Client: This target has a single histidine, and the antibody's light chain gathers around it. What is the target, and what are we starting from? Here are the sequences.
Target, DUF357 domain-containing protein: MIRRREENRSKPAKTMNPDGGLEGDLRAETLKWQKRAEDLFSSASGDEHFLENISAYLSDSNYFLEKGDLIRAFEAVVWAWAWMEIGLEIKCLKKKG
Starting antibody, heavy-chain and light-chain variable domains: VH: QVQLLQSGAELVRPGASVTLSCKASGYSSIFSPVHWVKQTPVRGLDWIGAFLPFNGKTASNQKVKGRAILTADKSSSTAYMELRSLTSEDSAVYYCTRRFKKLSKIVWGTGTTVTVSS VL: DVLMTQTPLSLPVSLGGQASISCRSSQSLLHSNGNTYLEWYLQKPGQSPKLLIYKLSNRASGVPDRFSGSGSGTDFTLKISRVETEDLGVYYCFQGLHSPRTFGGGTKLEIK

A model of the two together, with the target as the first chain:
């Protein structure tokens, strides 16, 4: 039984994410959650110290994003979101309207 | 490095107004509130108020209510405090400060000396 | 307003010695979130104040471990072991829980 010779052609490249795979996904998630967190923060009121803590995390997220540190940028916005959710759950914060 | 650069010394007459500036360099965020603190030899440090650029919310000490106006220009990363109806009791060094929670750091401005004299 | 009372007003100390500064607040600084909003600052001559301790006992970035803060809801202590010349200046306590936020009157740390 004779085997056919394999064709020597360019193998299909894996489809590259235009933003660079993992790095691009992290940047997209960071921007998405920053927007979500900002929208929720703009509608939140309540305990001054919960709001101050959340504001600090949002500031940190922007700082790290501008420095290209996507891991810390994403981490910071996740913390901002978590503090808002906890604050709403325990009634230290409330949504306006 | 984050720095807060404040405007230069002011010599003003009683009854006038003064506007002090506080420019962030190195980094600035609309979510980082700006606090203002007054210092005199007799009374030490007095908190004046705070301003959040994101939504314009302010808090101020009742001792300066209505005389201290806190604002910011987001495009220039500069915060302002206008102090109206000055008296000799307003002669002081004025600081701006900003807090960075993730870094466990507070940055203080260079201070602006205001002298109110006739 | 929450009154912050510091003692002593002046504290002479030998280099390498220990210093203890007291601060007492007229209201509790303990928040329902479990944090105590008490800070300590050092202001050296000709400089802006610098944060030493936040939330009662946490050292700020770059602050040596010879600085320690402790206390309860109304009584607070800053301890400085093995005092160095760079530690000299005026120390302020500060409460960030109640509006308006308020500082103590200051304690000048100086060499005997």
């Amino acid at each position: 039984m004779i085997r056919r010779r394999e064709e020597n052609r360019s193998k299909p490249a894996k489809t590259m994410n235009p933003d660079g795979g993992l790095e691009g996904d992290l940047r997209a998630e960071t921007l998405k959650w920053q927007k979500r967190a900002e929208d929720l923060f703009s509608s939140a009121s309540g305990d001054e110290h919960f709001l101050e803590n959340i504001s600090a995390y949002l500031s940190d997220s922007n700082y790290f994003l501008e420095k290209g540190d996507l891991i810390r940028a994403f981490e910071a916005v996740v913390w901002a979101w978590a503090w808002m959710e906890i604050g709403l759950e325990i009634k230290c914060l409330k949504k306006k309207g | 490095q984050v720095q807060l650069l404040q405007s230069g010394a002011e010599l003003v007459r009683p009854g006038a107004s003064v506007t002090l500036s506080c420019k962030a360099s190195g980094y600035s965020s609309i979510f980082s509130p700006v606090h203002w603190v007054k210092q005199t030899p007799v009374r030490g440090l007095d908190w004046i108020g705070a301003f959040l650029p994101f939504n314009g919310k302010t808090a101020s000490n009742q001792k300066v209510k209505g005389r201290a106006i806190l604002t910011a220009d987001k495009s220039s990363s500069t915060a302002y405090m206008e102090l109206r109806s000055l008296t000799s009791e307003d002669s002081a060094v004025y600081y701006c400060t900003r807090r960075f929670k993730k870094l466990s750091k507070i940055v203080w401005g260079t201070g602006t000396t205001v002298t109110v004299s006739s | 307003d929450v009154l912050m009372t510091q003692t002593p007003l002046s504290l002479p100390v030998s280099l390498g010695g220990q210093a203890s500064i007291s601060c007492r607040s007229s209201q509790s600084l303990l928040h329902s979130n479990g944090n105590t909003y008490l800070e300590w600052y050092l202001q050296k001559p000709g400089q802006s104040p610098k944060l030493l301790i936040y939330k009662l006992s946490n050292r700020a970035s770059g602050v040596p471990d010879r600085f320690s803060g402790s206390g309860s809801g109304t009584d607070f202590t800053l301890k400085i072991s093995r005092v160095e010349t760079e530690d000299l200046g005026v120390y302020y306590c500060f409460q960030g829980l109640h509006s308006p936020r308020t500082f103590g009157g200051g304690t000048k740390l100086e060499i005997k």

Consultant: That histidine is His49. In the starting model, light-chain His31, Tyr37 and Leu97 lie against it, while light-chain Arg101 forms salt bridges with its acidic neighbors, Glu48 and Glu52. The heavy chain covers the helical surface beyond, from Glu38 and Phe41 to Tyr63 and Glu66. Numbering runs sequentially along each chain. All structures and binding outcomes here are computed estimates; nothing has been measured.

Client: Take heavy-chain F100H with light-chain H31T, Y37T and R101V. How would they change the interaction?

Consultant: They are predicted to weaken it greatly, so the start remains the current lead. Arg101 pairs with the target's Glu48 and Glu52, His31 hydrogen-bonds to Asp47, and Tyr37 rests on His49; heavy-chain Phe100 only grazes Asp60. The variant's modelled pose is too uncertain to read new contacts. Uncharged valine cannot form Arg101's salt bridges, a likely cost, but four replacements came together.

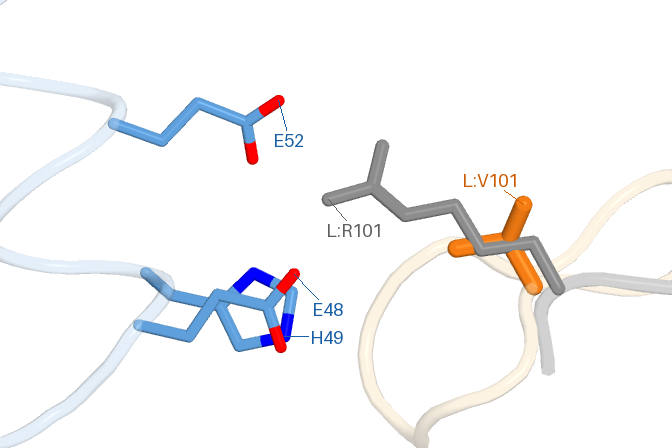
Close-up of light-chain R101V, with the old side chain gray, the new one orange, and the target's Glu48, His49 and Glu52 blue. Dashes in these pictures mark polar contacts in a single prediction; the text goes by what most predictions agree on, which may be fewer bonds.

Client: Now heavy-chain G26A and F31Y with light-chain N33D and R101Y: stronger binder, weaker binder, or no change?

Consultant: Weaker binder, by prediction; the lead stays. Phe31 lies against the target's Glu38, Phe41 and Leu58, and its backbone hydrogen-bonds to Ser55. Gly26 and Asn33 make no lasting contact. Again, the variant's pose is unreliable. Tyrosine at light-chain 101 carries no positive charge for Glu48 and Glu52, which may matter, but the effects cannot be separated.

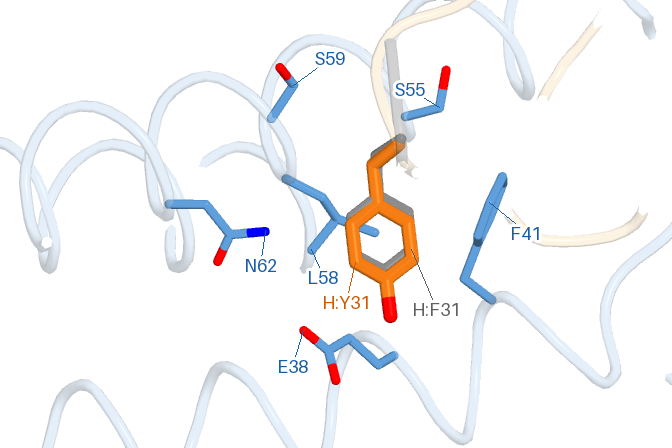
Close-up of heavy-chain F31Y, with the target's Glu38, Phe41, Ser55, Leu58, Ser59 and Asn62.

Client: Heavy-chain P33T is a lone replacement. Tighter or looser than the current lead?

Consultant: Tighter, by prediction, so Thr33 is carried forward. Pro33 merely brushes the target's Ser55, whereas Thr33 settles against Glu52. Polar threonine probably suits that acidic neighbor better than proline does. Nearby, Phe100 gains contact with Tyr63 and Lys102 with Ala76, though light-chain His31 loses its contact with His49.

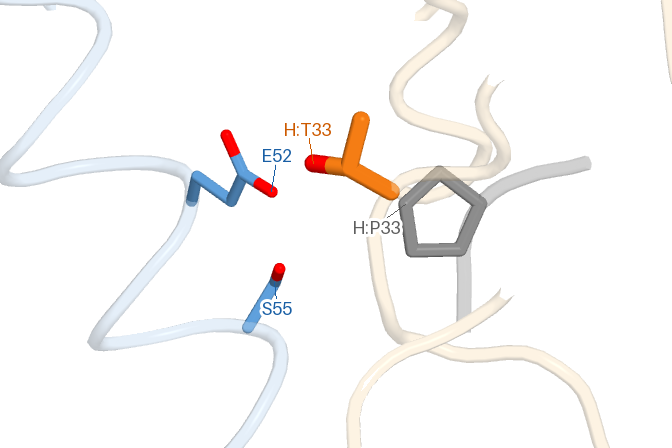
Close-up of heavy-chain P33T, with the target's Glu52 and Ser55.

Client: On the Thr33 lead, rank heavy-chain S32N, K101L, K102F and L103I against the reference.

Consultant: The reference is predicted to bind more strongly, and it stays. Leu101 loses Lys101's hydrogen bond to the target's Asn53 but still touches Ala56 and Tyr57. Phe102 gives up Lys102's salt bridge with Glu75, Ile103 loses Tyr63 and Phe64, and Asn32 trades Ser55 and Ala56 for Ser59. Swapping two lysines for greasy side chains near Asp60 is a plausible cost, though not an isolated one.

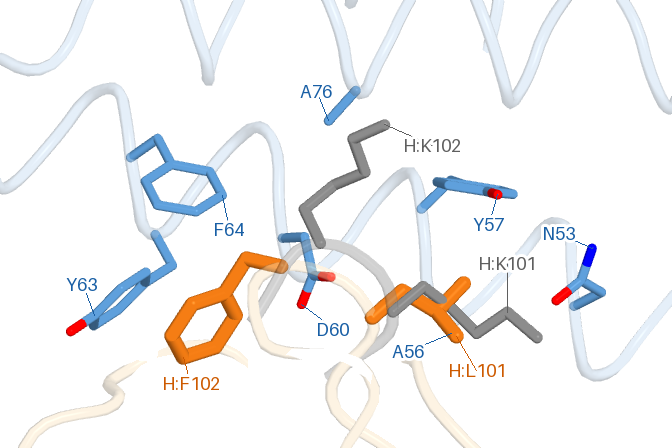
Close-up of heavy-chain K101L and K102F, with the target's Asn53, Ala56, Tyr57, Asp60, Tyr63, Phe64 and Ala76.

Client: Would heavy-chain S28T, T33P, K101R and K102G be a step backward?

Consultant: Yes, binding is predicted to worsen greatly; the lead is unchanged. Pro33 gives up Thr33's contact with the target's Glu52, and Thr28 loses Ser28's hydrogen bonds to Glu66. Arg101 keeps the positive charge but not the hydrogen bond to Asn53. Gly102 retains only its backbone hydrogen bond to Asp60. Proline's return probably contributes, since position 33 was tested alone; the other shares are unknown.

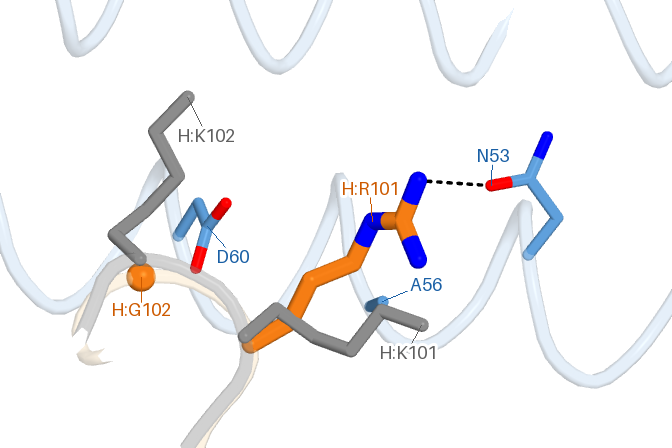
Close-up of heavy-chain K101R and K102G, with the target's Asn53, Ala56 and Asp60.

Client: What is the expected outcome of heavy-chain F31M alone?

Consultant: Likely comparable to the reference, so Phe31 is kept. Phe31 touches the target's Glu38 and Ser59; Met31 shifts to Leu58 and Asn62. Both side chains are large and hydrophobic, which may be why one substitutes for the other.

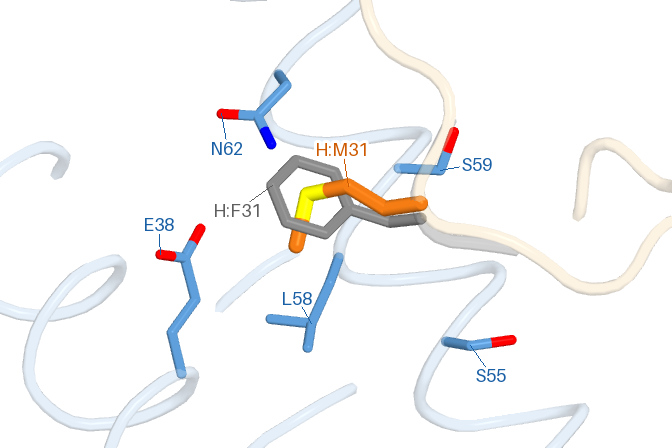
Close-up of heavy-chain F31M, with the target's Glu38, Ser55, Leu58, Ser59 and Asn62.

Client: How would heavy-chain K102G with light-chain L97S change the interaction?

Consultant: The pair is predicted to strengthen it, and both replacements join Thr33 in the current lead. Lys102 loses its salt bridge with the target's Glu75; Gly102 just skims Asn53, Ala56, Tyr57 and Asp60. Ser97 grazes His49. Elsewhere, light-chain His31 regains His49 and Asn33 hydrogen-bonds to Asp47, but heavy-chain Lys101 loses Asn53 and Ala56. These mixed contacts don't explain the gain, nor show which replacement matters.

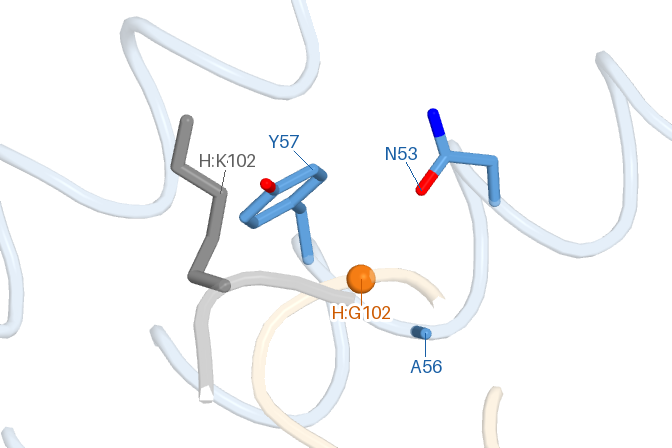
Close-up of heavy-chain K102G, with the target's Asn53, Ala56 and Tyr57.

Client: Which bin suits light-chain N35L with Y37S: stronger, weaker, or no change?

Consultant: Weaker, and by a large predicted margin; neither is adopted. Tyr37 sits firmly against the target's His49, while Ser37 scarcely reaches it. Leu35 only grazes Phe50, where Asn35 had no lasting contact. Heavy-chain Arg99 gains a salt bridge with Glu52, evidently not enough to compensate. Small serine has no aromatic ring to offer His49, the likeliest problem, though Leu35 could contribute.

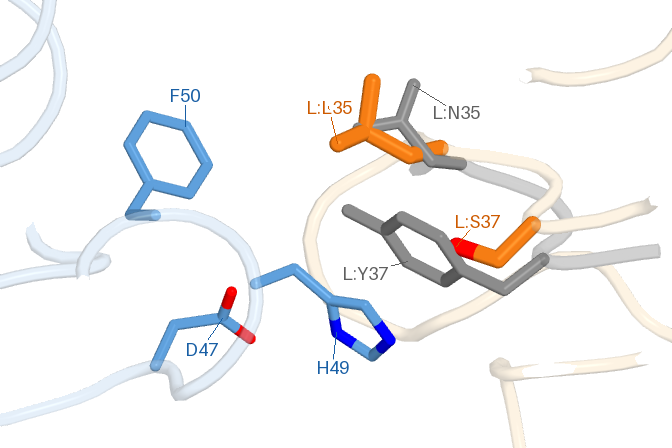
Close-up of light-chain N35L and Y37S, with the target's Asp47, His49 and Phe50.

Client: Next, heavy-chain Y27Q, F100N and L103H with light-chain R101S. Tighter or looser?

Consultant: Looser, with a large predicted loss; the lead stands. Tyr27 hydrogen-bonds to the target's Ser59 and touches Tyr63, but Gln27 makes no lasting contact. Asn100 loses even Phe100's slight touch on Asp60. Leu103 lies against Glu52 and Asn53, which His103 only skims. Ser101 cannot replace arginine's charge pairing with Glu48 and Glu52, a probable part of the loss, but not one this group isolates.

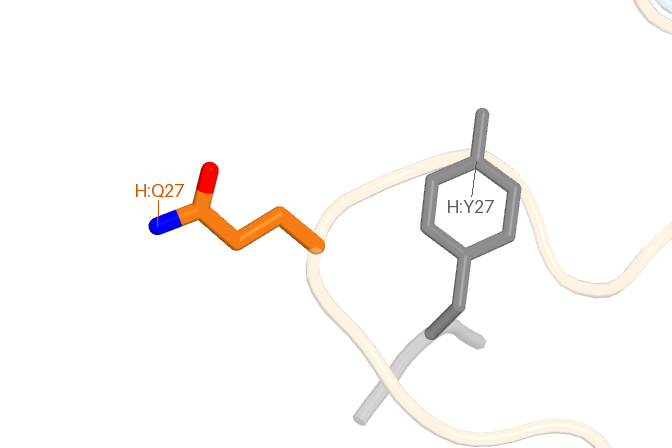
Close-up of heavy-chain Y27Q, with no target residue near enough to be drawn.

Client: Rank heavy-chain F31H, T33H, H35Y and F54Y against the current lead.

Consultant: The reference is predicted to bind far more strongly and is retained. His31 gains hydrogen bonds to the target's Glu38 and Asn62 but loses Phe41 and the backbone hydrogen bond to Ser55. His33 and Tyr35 still meet Glu52, and Tyr54 still meets Phe41 and Ser42. Polar histidine may suit position 31 less well than a hydrophobic side chain, but the contacts don't fully explain so large a loss.

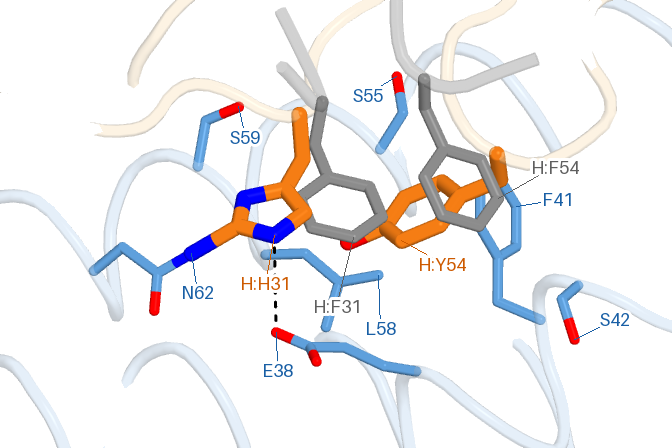
Close-up of heavy-chain F31H and F54Y, with the target's Glu38, Phe41, Ser42, Ser55, Leu58, Ser59 and Asn62.

Client: Would light-chain Y37L with S97T be a step backward?

Consultant: Yes, a large one by prediction, so neither is kept. Leu37 still rests on the target's His49, yet it lacks tyrosine's aromatic ring, a likely weakness. Thr97 loses Ser97's light touch on His49. Light-chain Gly96 also loses its backbone hydrogen bond there, and the hydrogen bond to Asp47 passes from Asn33 to His31.

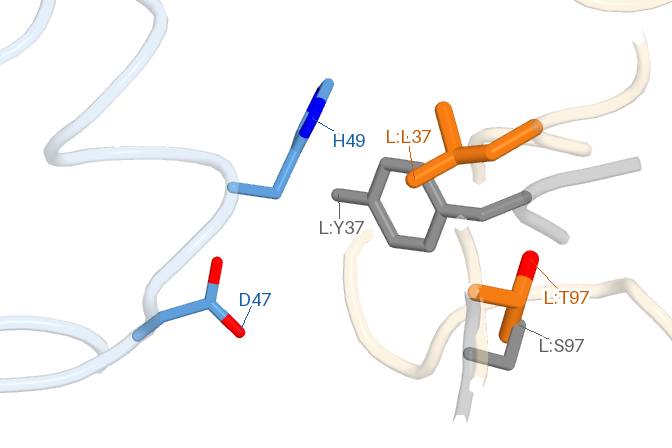
Close-up of light-chain Y37L and S97T, with the target's Asp47 and His49.

Client: And the expected outcome of heavy-chain G102A alone?

Consultant: Likely comparable to the reference; Gly102 remains. Ala102 makes a backbone hydrogen bond to the target's Asp60, where Gly102 only skims the surface. Tyr27 gains Ser59, while Leu103 loses Asn53. Both residues at 102 are small, which may explain the similar result.

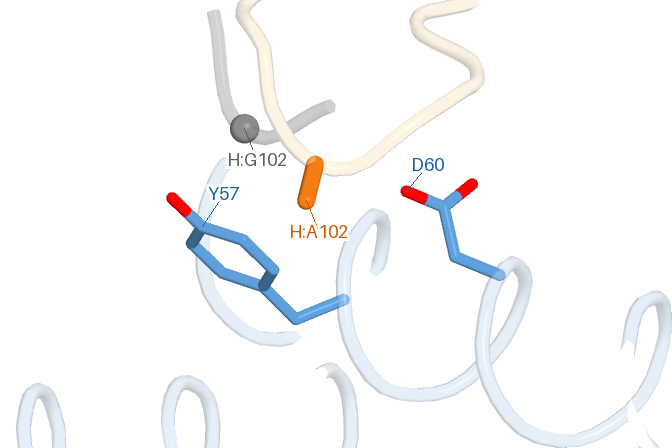
Close-up of heavy-chain G102A, with the target's Tyr57 and Asp60.

Client: How would light-chain Y37V, made alone, change the interaction?

Consultant: It is predicted to weaken it greatly, and Tyr37 stays. Val37 still touches the target's His49, but light-chain His31 and Gly96 both lose their contacts with that residue. A new salt bridge from heavy-chain Arg99 to Glu52 doesn't offset this. With only one replacement, the loss traces to position 37, probably because valine has no aromatic ring.

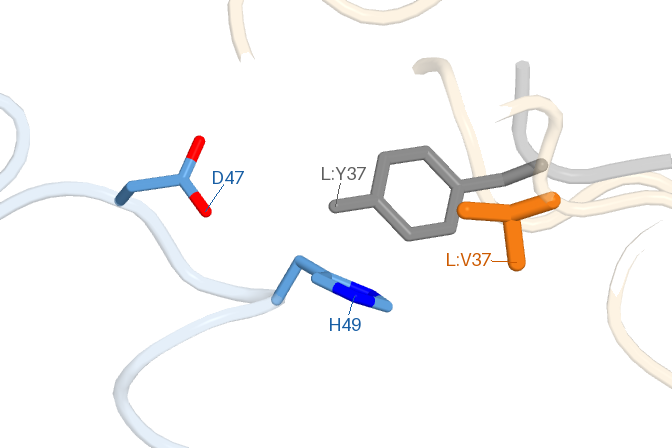
Close-up of light-chain Y37V, with the target's Asp47 and His49.

Client: Sort heavy-chain Y27M, S28T, F54M and R99E: stronger, weaker, or no change?

Consultant: Stronger, by prediction, and all four enter the current lead. Met27 loses the hydrogen bonds to the target's Ser59 but keeps Tyr63. Thr28 hydrogen-bonds to Glu66, which Ser28 only grazed. Met54 keeps Phe41 and adds Ser55 and Leu58, a plausible hydrophobic gain. Glu99, however, places like charge near Glu52. The group's credit cannot be divided.

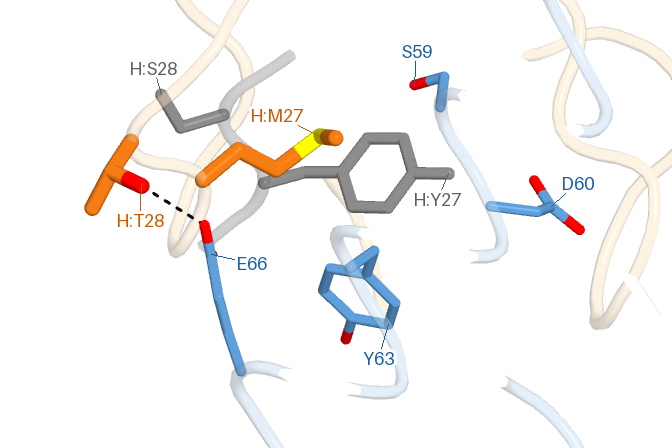
Close-up of heavy-chain Y27M and S28T, with the target's Ser59, Asp60, Tyr63 and Glu66.

Client: On that lead, is light-chain Y37H tighter or looser?

Consultant: Neither; predicted affinity matches the reference, so Tyr37 is kept. His37 still lies against the target's His49. It is also aromatic, which may be why it serves as well. Heavy-chain Ser29 gains a hydrogen bond to Asn62, while light-chain Asn33 loses contact with Phe50.

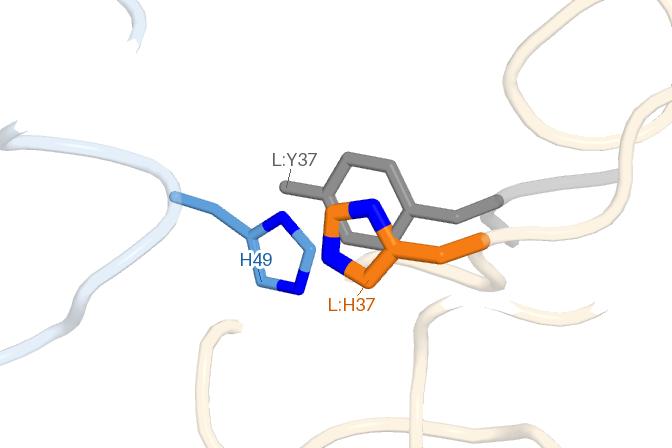
Close-up of light-chain Y37H, with the target's His49.

Client: Which design ends up best overall?

Consultant: The one carrying heavy-chain Y27M, S28T, P33T, F54M, R99E and K102G with light-chain L97S. It is predicted to bind far better than the start.
Final antibody, heavy-chain and light-chain variable domains: VH: QVQLLQSGAELVRPGASVTLSCKASGMTSIFSTVHWVKQTPVRGLDWIGAFLPMNGKTASNQKVKGRAILTADKSSSTAYMELRSLTSEDSAVYYCTREFKGLSKIVWGTGTTVTVSS VL: DVLMTQTPLSLPVSLGGQASISCRSSQSLLHSNGNTYLEWYLQKPGQSPKLLIYKLSNRASGVPDRFSGSGSGTDFTLKISRVETEDLGVYYCFQGSHSPRTFGGGTKLEIK

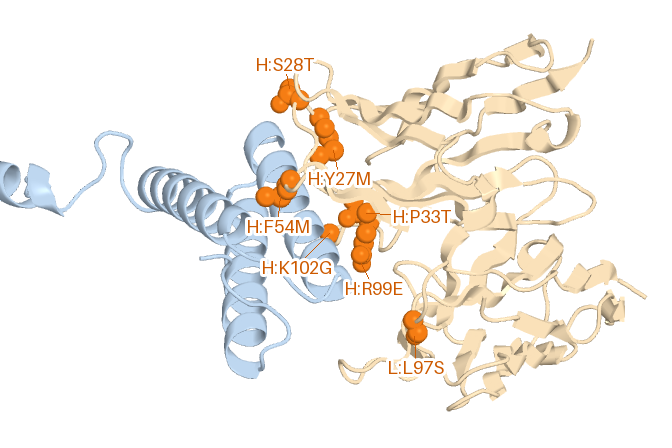
The whole final complex, with the target pale blue, the binder pale orange, and side chains that differ from the start as orange spheres.

Client: So what does this target want from a binder?

Consultant: The predictions favor an aromatic side chain at light-chain 37 against His49: tyrosine and histidine look equivalent, valine alone costs a lot, and serine, threonine and leucine appear only in losing groups. They also favor keeping arginine at light-chain 101 for Glu48 and Glu52, though its replacements were never tested alone.

On the heavy chain, threonine beats proline at 33, beside Glu52. Position 31 accepts phenylalanine or methionine; tyrosine and histidine there came only in losing groups. At 102, glycine and alanine look equivalent, so a small residue suffices, and Lys102's salt bridge seems dispensable. Lys101 is worth keeping, with less certainty. Methionine at 27 and 54 and threonine at 28 belong to a winning group, but Thr28 also sat in a losing one. Glu99 came with that same gain, yet acid beside Glu52 is no general recommendation. Above all, avoid giving up the aromatic contact with His49, and be wary of removing the positive charge facing Glu48 and Glu52.